Fitting a nanobody to an acidic helical surface

A surface that mixes glutamates with oily side chains asks two things of a binder: cover the nonpolar patches, and offer polar partners to any acid that loses its surrounding water. That is the problem on this largely helical site in a bacterial protein, the large polyvalent protein-associated domain-containing protein.

The target sequence, possibly a single domain: MVLEELLKHDETFRYQLLSRMVEDCNYYLGYGNRNTRDLWANDEWEQIEIMQALYESFPPEKKPEWLTPDDILGYGERMLTPLGEI

The starting nanobody: QVQLVESGGGLVQTGDSLRLSCAASGRLSIIRGMGWFRQAPGKERELVAAITIEDGSTYYADFAKGRFTISRDNAKNMLYLRMSSLKPEDTAVYYCAAKFGPKDWSHKLFYFYWGQGTQVTVSS

Co-folded model of the target and the binder:
């Protein structure tokens, strides 16, 4: 499955991908006007779930200092809000 | 925010049945999958069963097939696990979990919300 293949990549790849996916979320929620095509995963649910899995794939001392589990949950809650509730 | 609270665990005998419950509250509209996981001492957390919210499709780990049933009550926002023919190897802390998307139901890394767990102990 796609996640298993992503997790086989080295630490540098996974870190860079996670960083890119976070930048995609910021754009999506801002100037990207919630355009799903701007997300690496091209799907809001998959975007957040893959970001979580990448984050958890690092041992505690190697996790990005600029990102927390609460940040990832926050992206999920903002990006997955039904449009009628925005 | 989604909150999950399990109940129904306890000490039972080999061969007994037990029903676990999970009360879900909060922003449930963003949830498309739920499941039960278990963790025995010294082992990794493993899937027991999962259910998709939209169509109610269910999925089971091999050890659970034929013995355990996952179900959901939408009106009460409750998730259940009915366990029958319990064995000592079923002894574990059982966790209710929820995920955003409906796919990849067996991978614990995709579940973002977790309850605190309820202990099930099956004596021989």
């Amino acid at each position: 499955m796609v996640l298993e293949e992503l997790l086989k990549h080295d630490e540098t790849f996974r870190y860079q991908l996670l960083s890119r996916m976070v930048e995609d979320c910021n754009y999506y929620l801002g100037y990207g006007n919630r355009n799903t095509r701007d997300l690496w995963a091209n799907d809001e649910w998959e975007q957040i779930e893959i970001m979580q899995a990448l984050y958890e794939s690092f041992p505690p001392e190697k996790k990005p200092e600029w990102l927390t589990p609460d940040d990832i949950l926050g992206y999920g809650e903002r990006m997955l809000t039904p449009l009628g509730e925005i | 925010q989604v909150q999950l609270v399990e109940s129904g665990g306890g000490l039972v005998q080999t061969g007994d049945s037990l029903r676990l419950s999970c009360a879900a509250s909060g922003r449930l509209s963003i949830i498309r999958g739920m499941g039960w996981f278990r963790q025995a001492p010294g082992k990794e957390r493993e899937l027991v069963a999962a259910i998709t919210i939209e169509d109610g499709s269910t999925y089971y780990a091999d050890f659970a097939k034929g013995r355990f049933t996952i179900s959901r009550d939408n009106a009460k926002n409750m998730l259940y696990l009915r366990m029958s023919s319990l064995k000592p190897e079923d002894t574990a802390v059982y966790y209710c979990a929820a995920k955003f998307g409906p796919k990849d139901w067996s991978h614990k890394l995709f579940y973002f919300y977790w309850g605190q767990g309820t202990q099930v102990t099956v004596s021989s």

All structures and outcomes here are computed by a structure prediction model rather than measured, and real binding may differ. Numbering runs sequentially along each chain, without an antibody scheme. Every swap is in the nanobody, whose binding loops are called CDRs, and each mutant is compared with the working design, the best so far. At the outset, the model cannot place the nanobody on the target with confidence.

Q: What does F100->Y do in CDR3?

A: Predicted affinity decreases. Neither version has a reliable placement, so contacts cannot explain the cost of the added hydroxyl. The starting nanobody remains the working design.

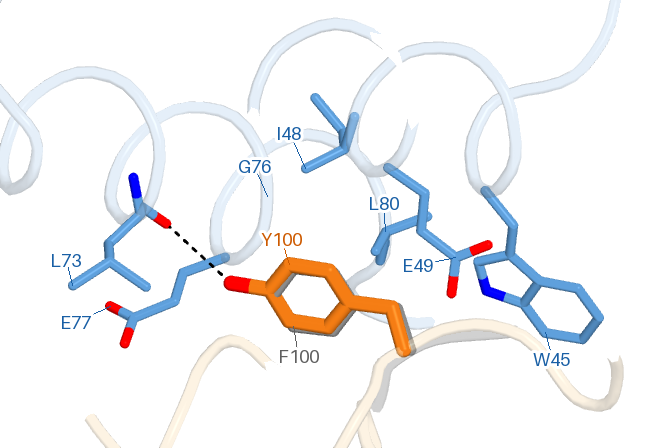
F100->Y near target W45, I48 and E49, with the old side chain in gray, the new one in orange and target residues in blue. Here and below, any dashes link polar atoms that lie close in one sampled model; the description keeps to bonds found in a majority of the models.

Q: What about R27->K in CDR1 with F112->L in CDR3?

A: This mutant is predicted to bind better and becomes the working design. A defined interface appears: K27 hydrogen-bonds to target T81, and L112 rests against target Q52 and L73. Leucine against leucine is a natural nonpolar match, though either swap could be responsible.

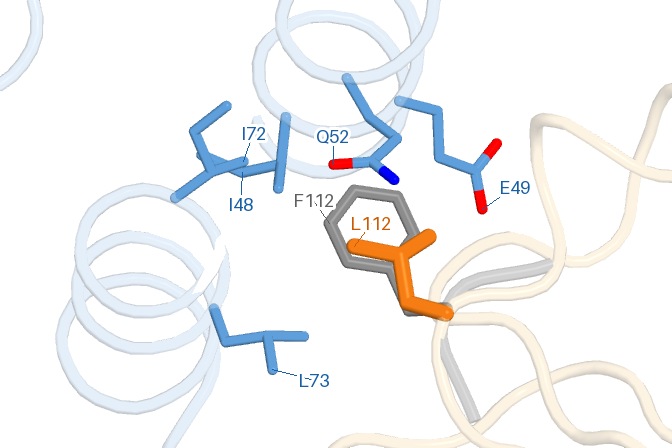
F112->L beside target Q52, I72 and L73.

Q: How do F100->Y, G101->S and L109->V fare together in CDR3?

A: Predicted affinity increases, and all three carry forward. Y100 keeps the phenylalanine's contacts with target I48, G76 and L80 and adds packing against W45 and E49. Binder positions 100 and 101 retain their backbone hydrogen bonds to target E49. V109 settles against target A53 and E56, where leucine only grazed Q52 and E56.

Binder K103 also gains a salt bridge to target E46, while binder P102 leaves target W45 and binder Y113 loses its hydrogen bond to target E77. No swap can take sole credit, especially as tyrosine alone fared worse earlier.

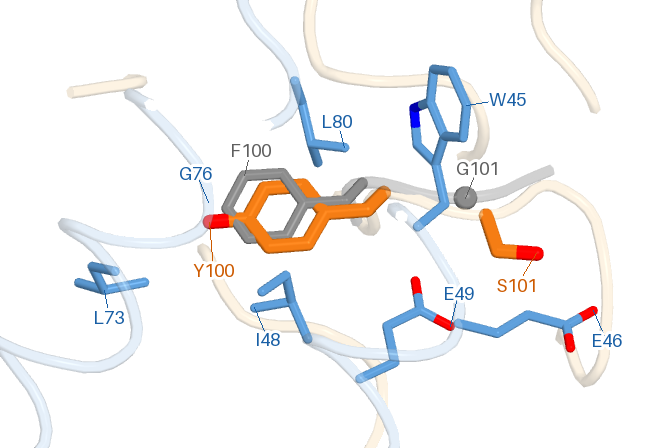
F100->Y and G101->S among target W45, I48, E49 and L80.

Q: What follows from W105->L in CDR3?

A: It is predicted to improve binding and is kept. Neither side chain touches the target consistently, but binder Y113 regains its hydrogen bond to target E77. The effect may be indirect, through the loop's shape.

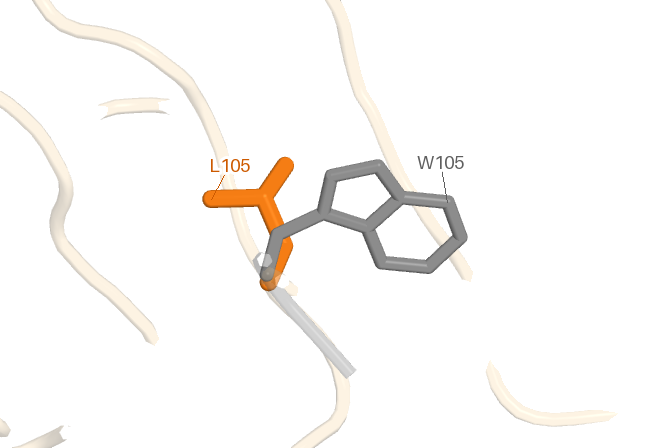
W105->L, with no target residue near enough to draw.

Q: And D104->Y, next door?

A: Predicted affinity decreases sharply, so D104 stays. The aspartate has no lasting target contact, yet with tyrosine the whole placement becomes uncertain. The contacts do not say why.

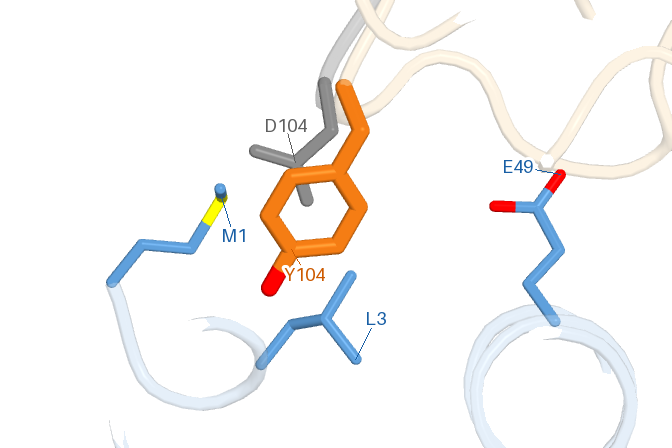
D104->Y near target M1, L3 and E49.

Q: What happens with S29->Q in CDR1?

A: The mutant is predicted to bind worse and is dropped. Like serine, glutamine touches target P82 and hydrogen-bonds to E85. However, binder I30 loses contact with target T81, perhaps because the longer side chain shifts the loop.

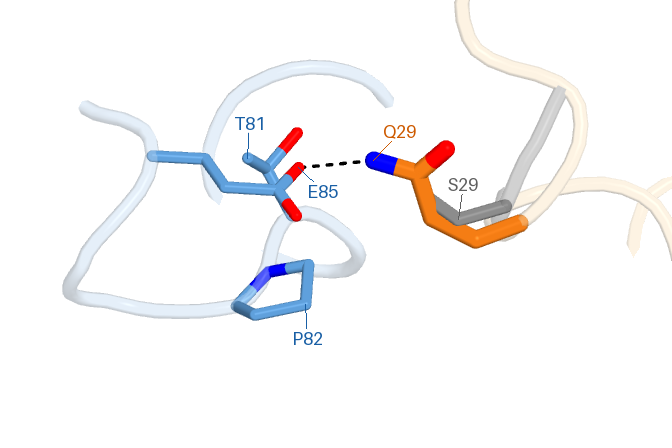
S29->Q beside target T81, P82 and E85.

Q: How does S101->M in CDR3 turn out?

A: It is predicted to impair binding greatly, and serine stays. Methionine keeps the backbone bond to target E49 and adds packing against W45 and E49, while binder Q1 reaches target E77. But in CDR1, S29 loses target P82, and I30 loses target E77 and T81. Accommodating bulk in one loop may pull another away.

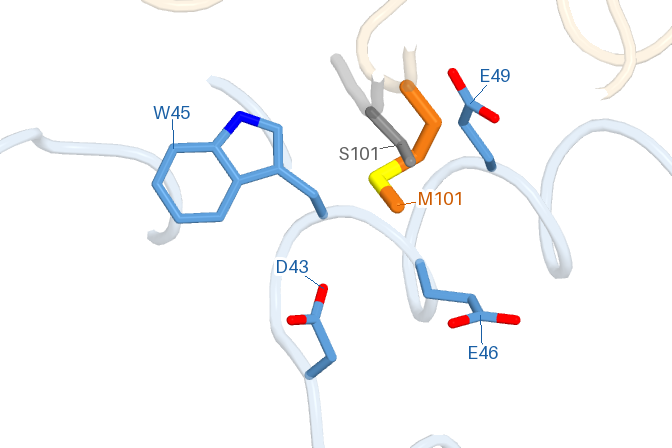
S101->M near target W45, E46 and E49.

Q: What does F110->V do in CDR3?

A: By the model, this mutant is less likely to bind, and it is set aside. Valine still meets target E49 but loses the ring's nonpolar contact with target L3. Binder K99 and S101 gain packing against target E49, as does binder K103 against target E46, but CDR1 loses the same contacts as in the previous mutant.

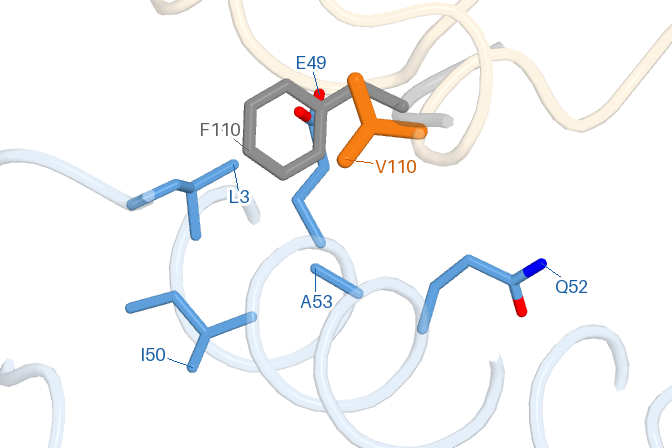
F110->V beside target L3, E49 and A53.

Q: What about K27->N with R32->I, both in CDR1?

A: Predicted affinity decreases steeply, and neither is kept. In the working design, K27 brushes target E77 and T81, and R32 lies against target W45. The mutant has no dependable placement. Removing positive charges near an acidic surface may contribute.

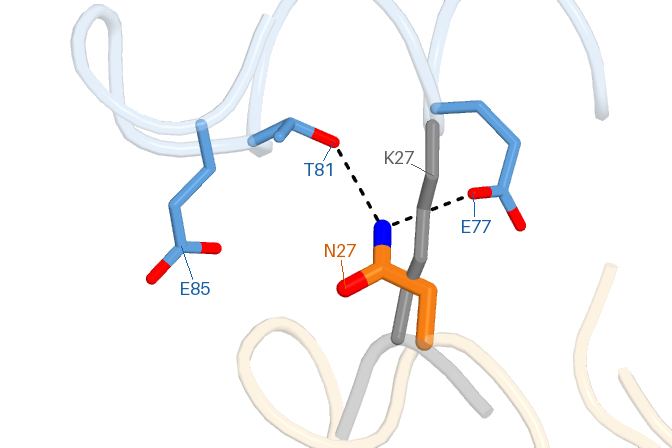
K27->N near target E77, T81 and E85.

Q: What comes of combining P102->T, D104->Y and F110->V in CDR3?

A: The mutant is predicted to bind far better and becomes the working design. Y104 reaches target M1 and L3, where aspartate had no stable contact, while V110 gives up target L3 and keeps E49. Binder S101 adds a hydrogen bond to target E49 and contact with W45, and binder K103 leans against target E46. In exchange, binder I30 loses target E77 and T81, and binder Y113 loses its bond to target E77.

D104->Y and F110->V each fared worse alone, so context matters. T102, like proline, makes no lasting target contact, but it may free the loop to let tyrosine take over the patch that phenylalanine vacates.

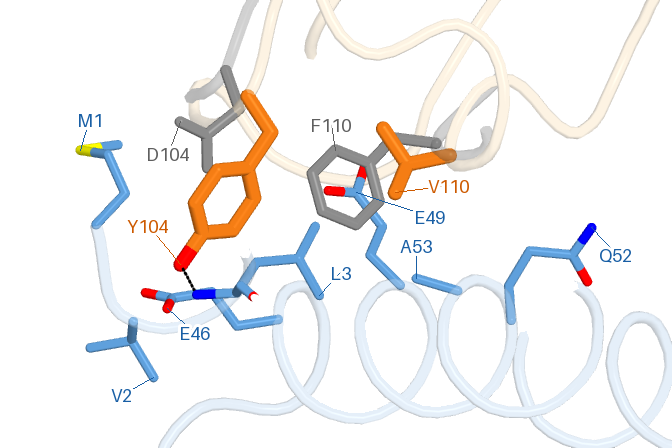
F110->V and D104->Y near target M1, L3 and E49.

Q: What is the effect of Y100->W in CDR3?

A: Predicted affinity decreases greatly, so tyrosine remains. Tryptophan adds a backbone bond to target W45 and reaches L73, but no longer nestles against W45 and E49. Binder I30 loses its own backbone bond to target W45, and binder L112 loses target L73. The larger ring seems to displace its neighbours.

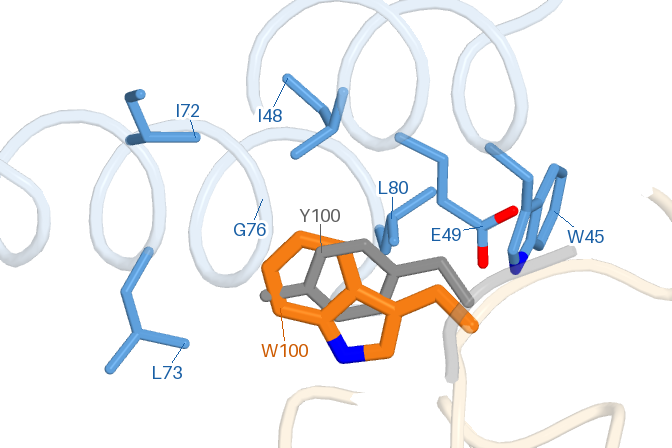
Y100->W among target W45, I48, L73 and L80.

Q: How about I30->V in CDR1 with S101->N and V109->A in CDR3?

A: This combination is predicted to bind much worse and is discarded. V30 keeps target L80 but loses the backbone bond to W45. N101 bonds to target E49 only through the backbone, and A109 keeps target A53 but falls short of E56. Binder K99 gains packing against target E49 as binder K103 loses it against target E46. Any of the losses could matter.

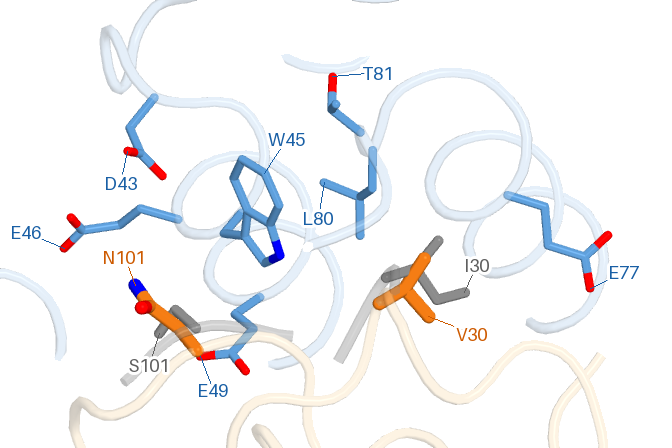
S101->N and I30->V near target W45, E49 and L80.

Q: What does Y104->W do in CDR3?

A: Predicted affinity increases, and tryptophan joins the working design. It leaves target M1, keeps L3 and adds E46, E49 and I50. The broader ring plausibly covers both the oily residues and the carbon stems of the glutamates. Nearby, binder K99 and S101 gain packing against target E49 and E46 respectively, and binder V109 gains a backbone bond to target Q52.

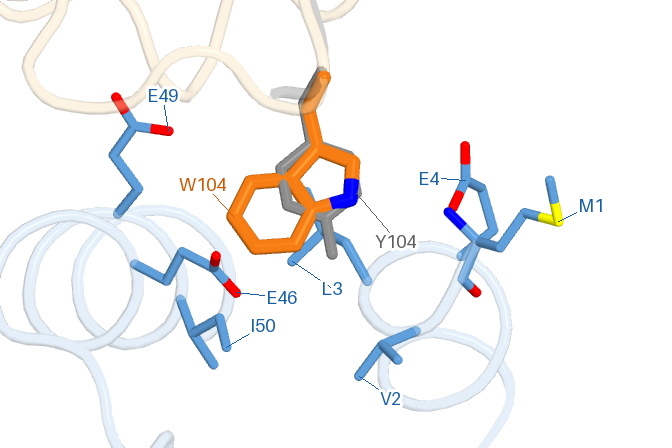
Y104->W among target L3, E46, E49 and I50.

Q: What happens with Y100->V, W104->M and L112->H, all in CDR3?

A: The model finds this mutant far less likely to bind, and it is dropped. Its placement is uncertain, whereas the original side chains covered nonpolar target residues including L3, I48, L73 and L80. Smaller or more polar replacements probably cover them poorly, though their effects cannot be separated.

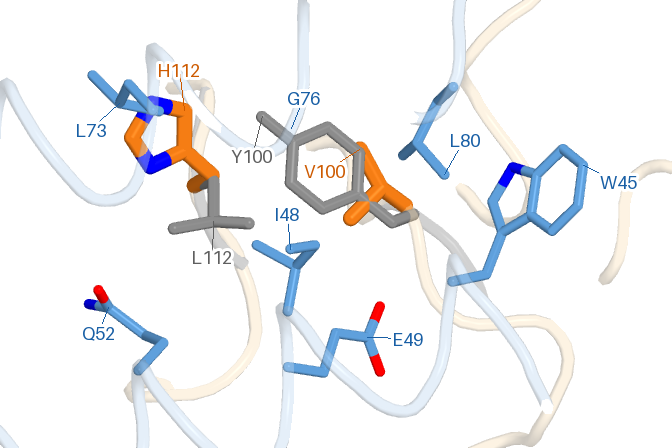
Y100->V and L112->H laid onto the earlier design's pose, near target I48, Q52 and L73.

Q: And K27->L in CDR1 with K99->Q and S101->R in CDR3?

A: Together they are predicted to impair binding severely, and none is kept. No convincing complex forms in the model. K27 only skimmed the target, but K99 made a salt bridge to target E49, and S101 hydrogen-bonded to the same acid. Glutamine lacks the charge, and arginine may be too large for serine's place.

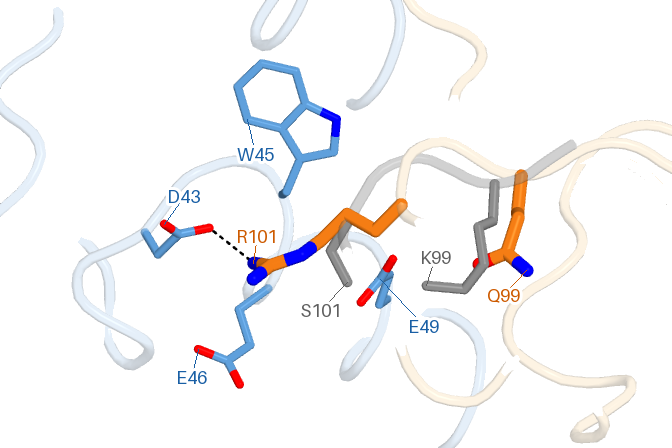
S101->R and K99->Q near target W45, E46 and E49.

Q: How does I30->L in CDR1 fare with Y100->N and Y113->K in CDR3?

A: Predicted affinity decreases sharply, leaving the working design unchanged. Beforehand, I30 and Y100 both met target W45 and L80, while Y113 touched target L73 and hydrogen-bonded to E77. The mutant cannot be placed reliably, possibly because so much aromatic surface is gone.

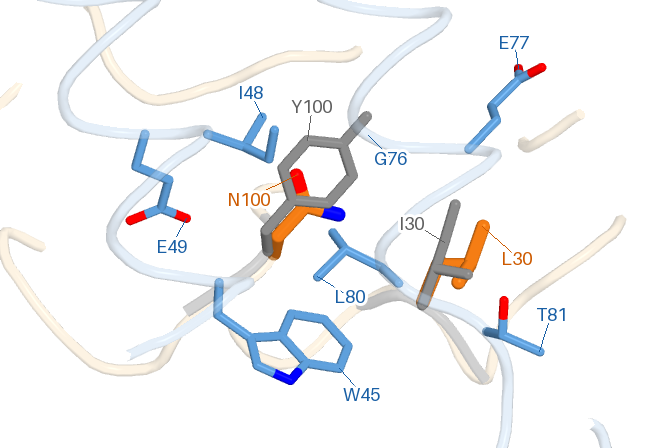
Y100->N and I30->L near target W45, E77 and L80.

Q: What about I30->F in CDR1 with K99->E and Y100->F in CDR3?

A: The mutant is predicted to bind far worse and is set aside. Its position on the target is unresolved. Glutamate at 99 would turn the salt bridge with target E49 into repulsion, a plausible cause, although the swaps beside target W45 and L80 may contribute.

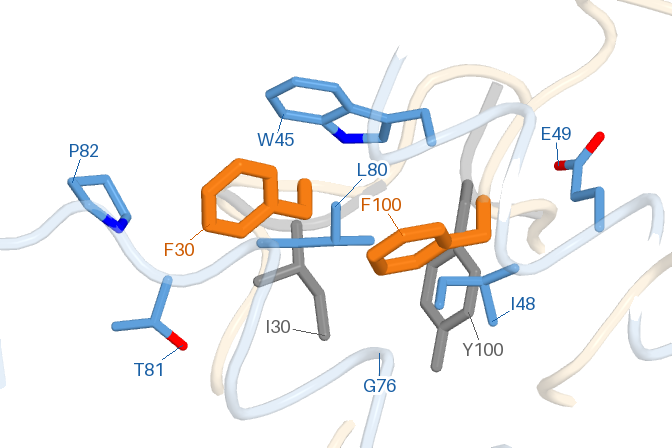
Y100->F and I30->F laid onto the earlier design's pose, near target W45, I48 and L80.

Q: What follows from K27->D and I30->Y in CDR1 with Y100->F in CDR3?

A: Predicted affinity decreases, so the working design stands. Y30 keeps isoleucine's contacts and adds a hydrogen bond to target E77, and F100 keeps tyrosine's and adds target L73. Yet binder S101 loses target E46, and binder V109 loses its backbone bond to target Q52. D27 grazes only target T81, and its negative charge may be unwelcome near target E77.

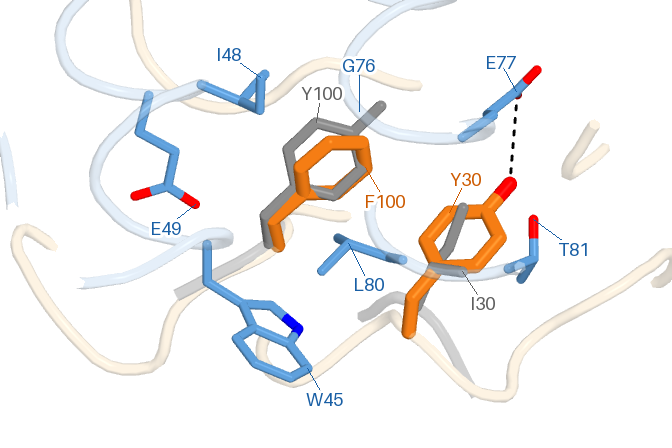
Y100->F and I30->Y among target W45, E77 and L80.

Q: What does W104->L do in CDR3?

A: Binding becomes much less likely, by the model, and tryptophan stays. With leucine, the nanobody has no trustworthy placement. The smaller side chain probably cannot span target L3, E46, E49 and I50 as the ring does.

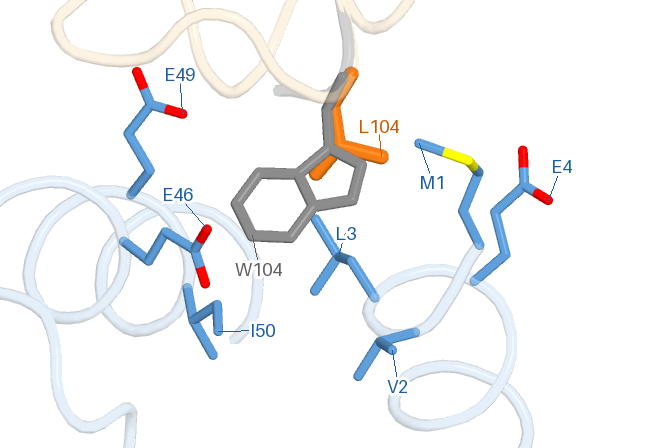
W104->L near target L3, E46, E49 and I50.

The best design overall is the one reached with Y104->W. It is confidently placed and predicted to bind far better than the start, carrying R27->K, F100->Y, G101->S, P102->T, D104->W, W105->L, L109->V, F110->V and F112->L.

Its sequence: QVQLVESGGGLVQTGDSLRLSCAASGKLSIIRGMGWFRQAPGKERELVAAITIEDGSTYYADFAKGRFTISRDNAKNMLYLRMSSLKPEDTAVYYCAAKYSTKWLSHKVVYLYWGQGTQVTVSS

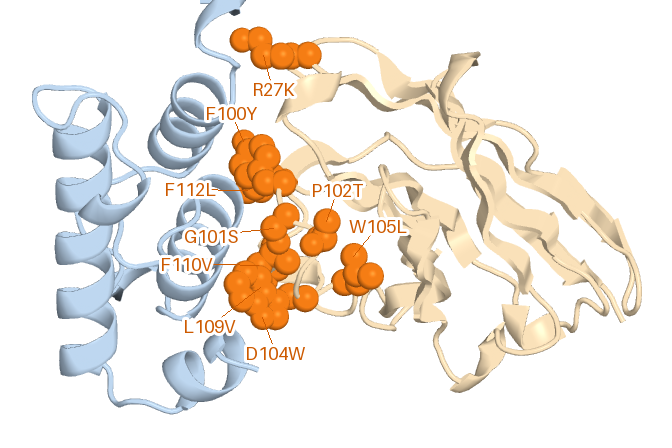
The whole final complex, with the target in pale blue, the binder in pale orange and side chains that differ from the start as orange spheres.

What the predictions favor on this target is a CDR3 that combines fitted aromatic rings with partners for the acids. Binder Y100 lies against target W45, I48, E49, G76 and L80, and binder W104 covers the patch around target L3 and I50. Target E49 is the polar hub, accepting a salt bridge from binder K99 and hydrogen bonds from the Y100 backbone and the small S101. Binder K103 pairs with target E46, and binder H107 hydrogen-bonds to target E4.

Around that core, the favored design uses modest nonpolar side chains at binder positions 30, 109, 110 and 112, with R32 against target W45 and Y113 bridging target L73 and E77. Several were chosen or challenged only in groups, so their individual requirements are less certain.

The predictions argue against tryptophan at binder position 100, a long side chain at 101, leucine at 104 and glutamine at 29. Combinations that remove positive charge or the ring at 100 also fare poorly. Above all, they favor judging the loops together, since a new contact can come at a neighbour's expense, and a swap predicted to impair binding alone can belong to a much better combination.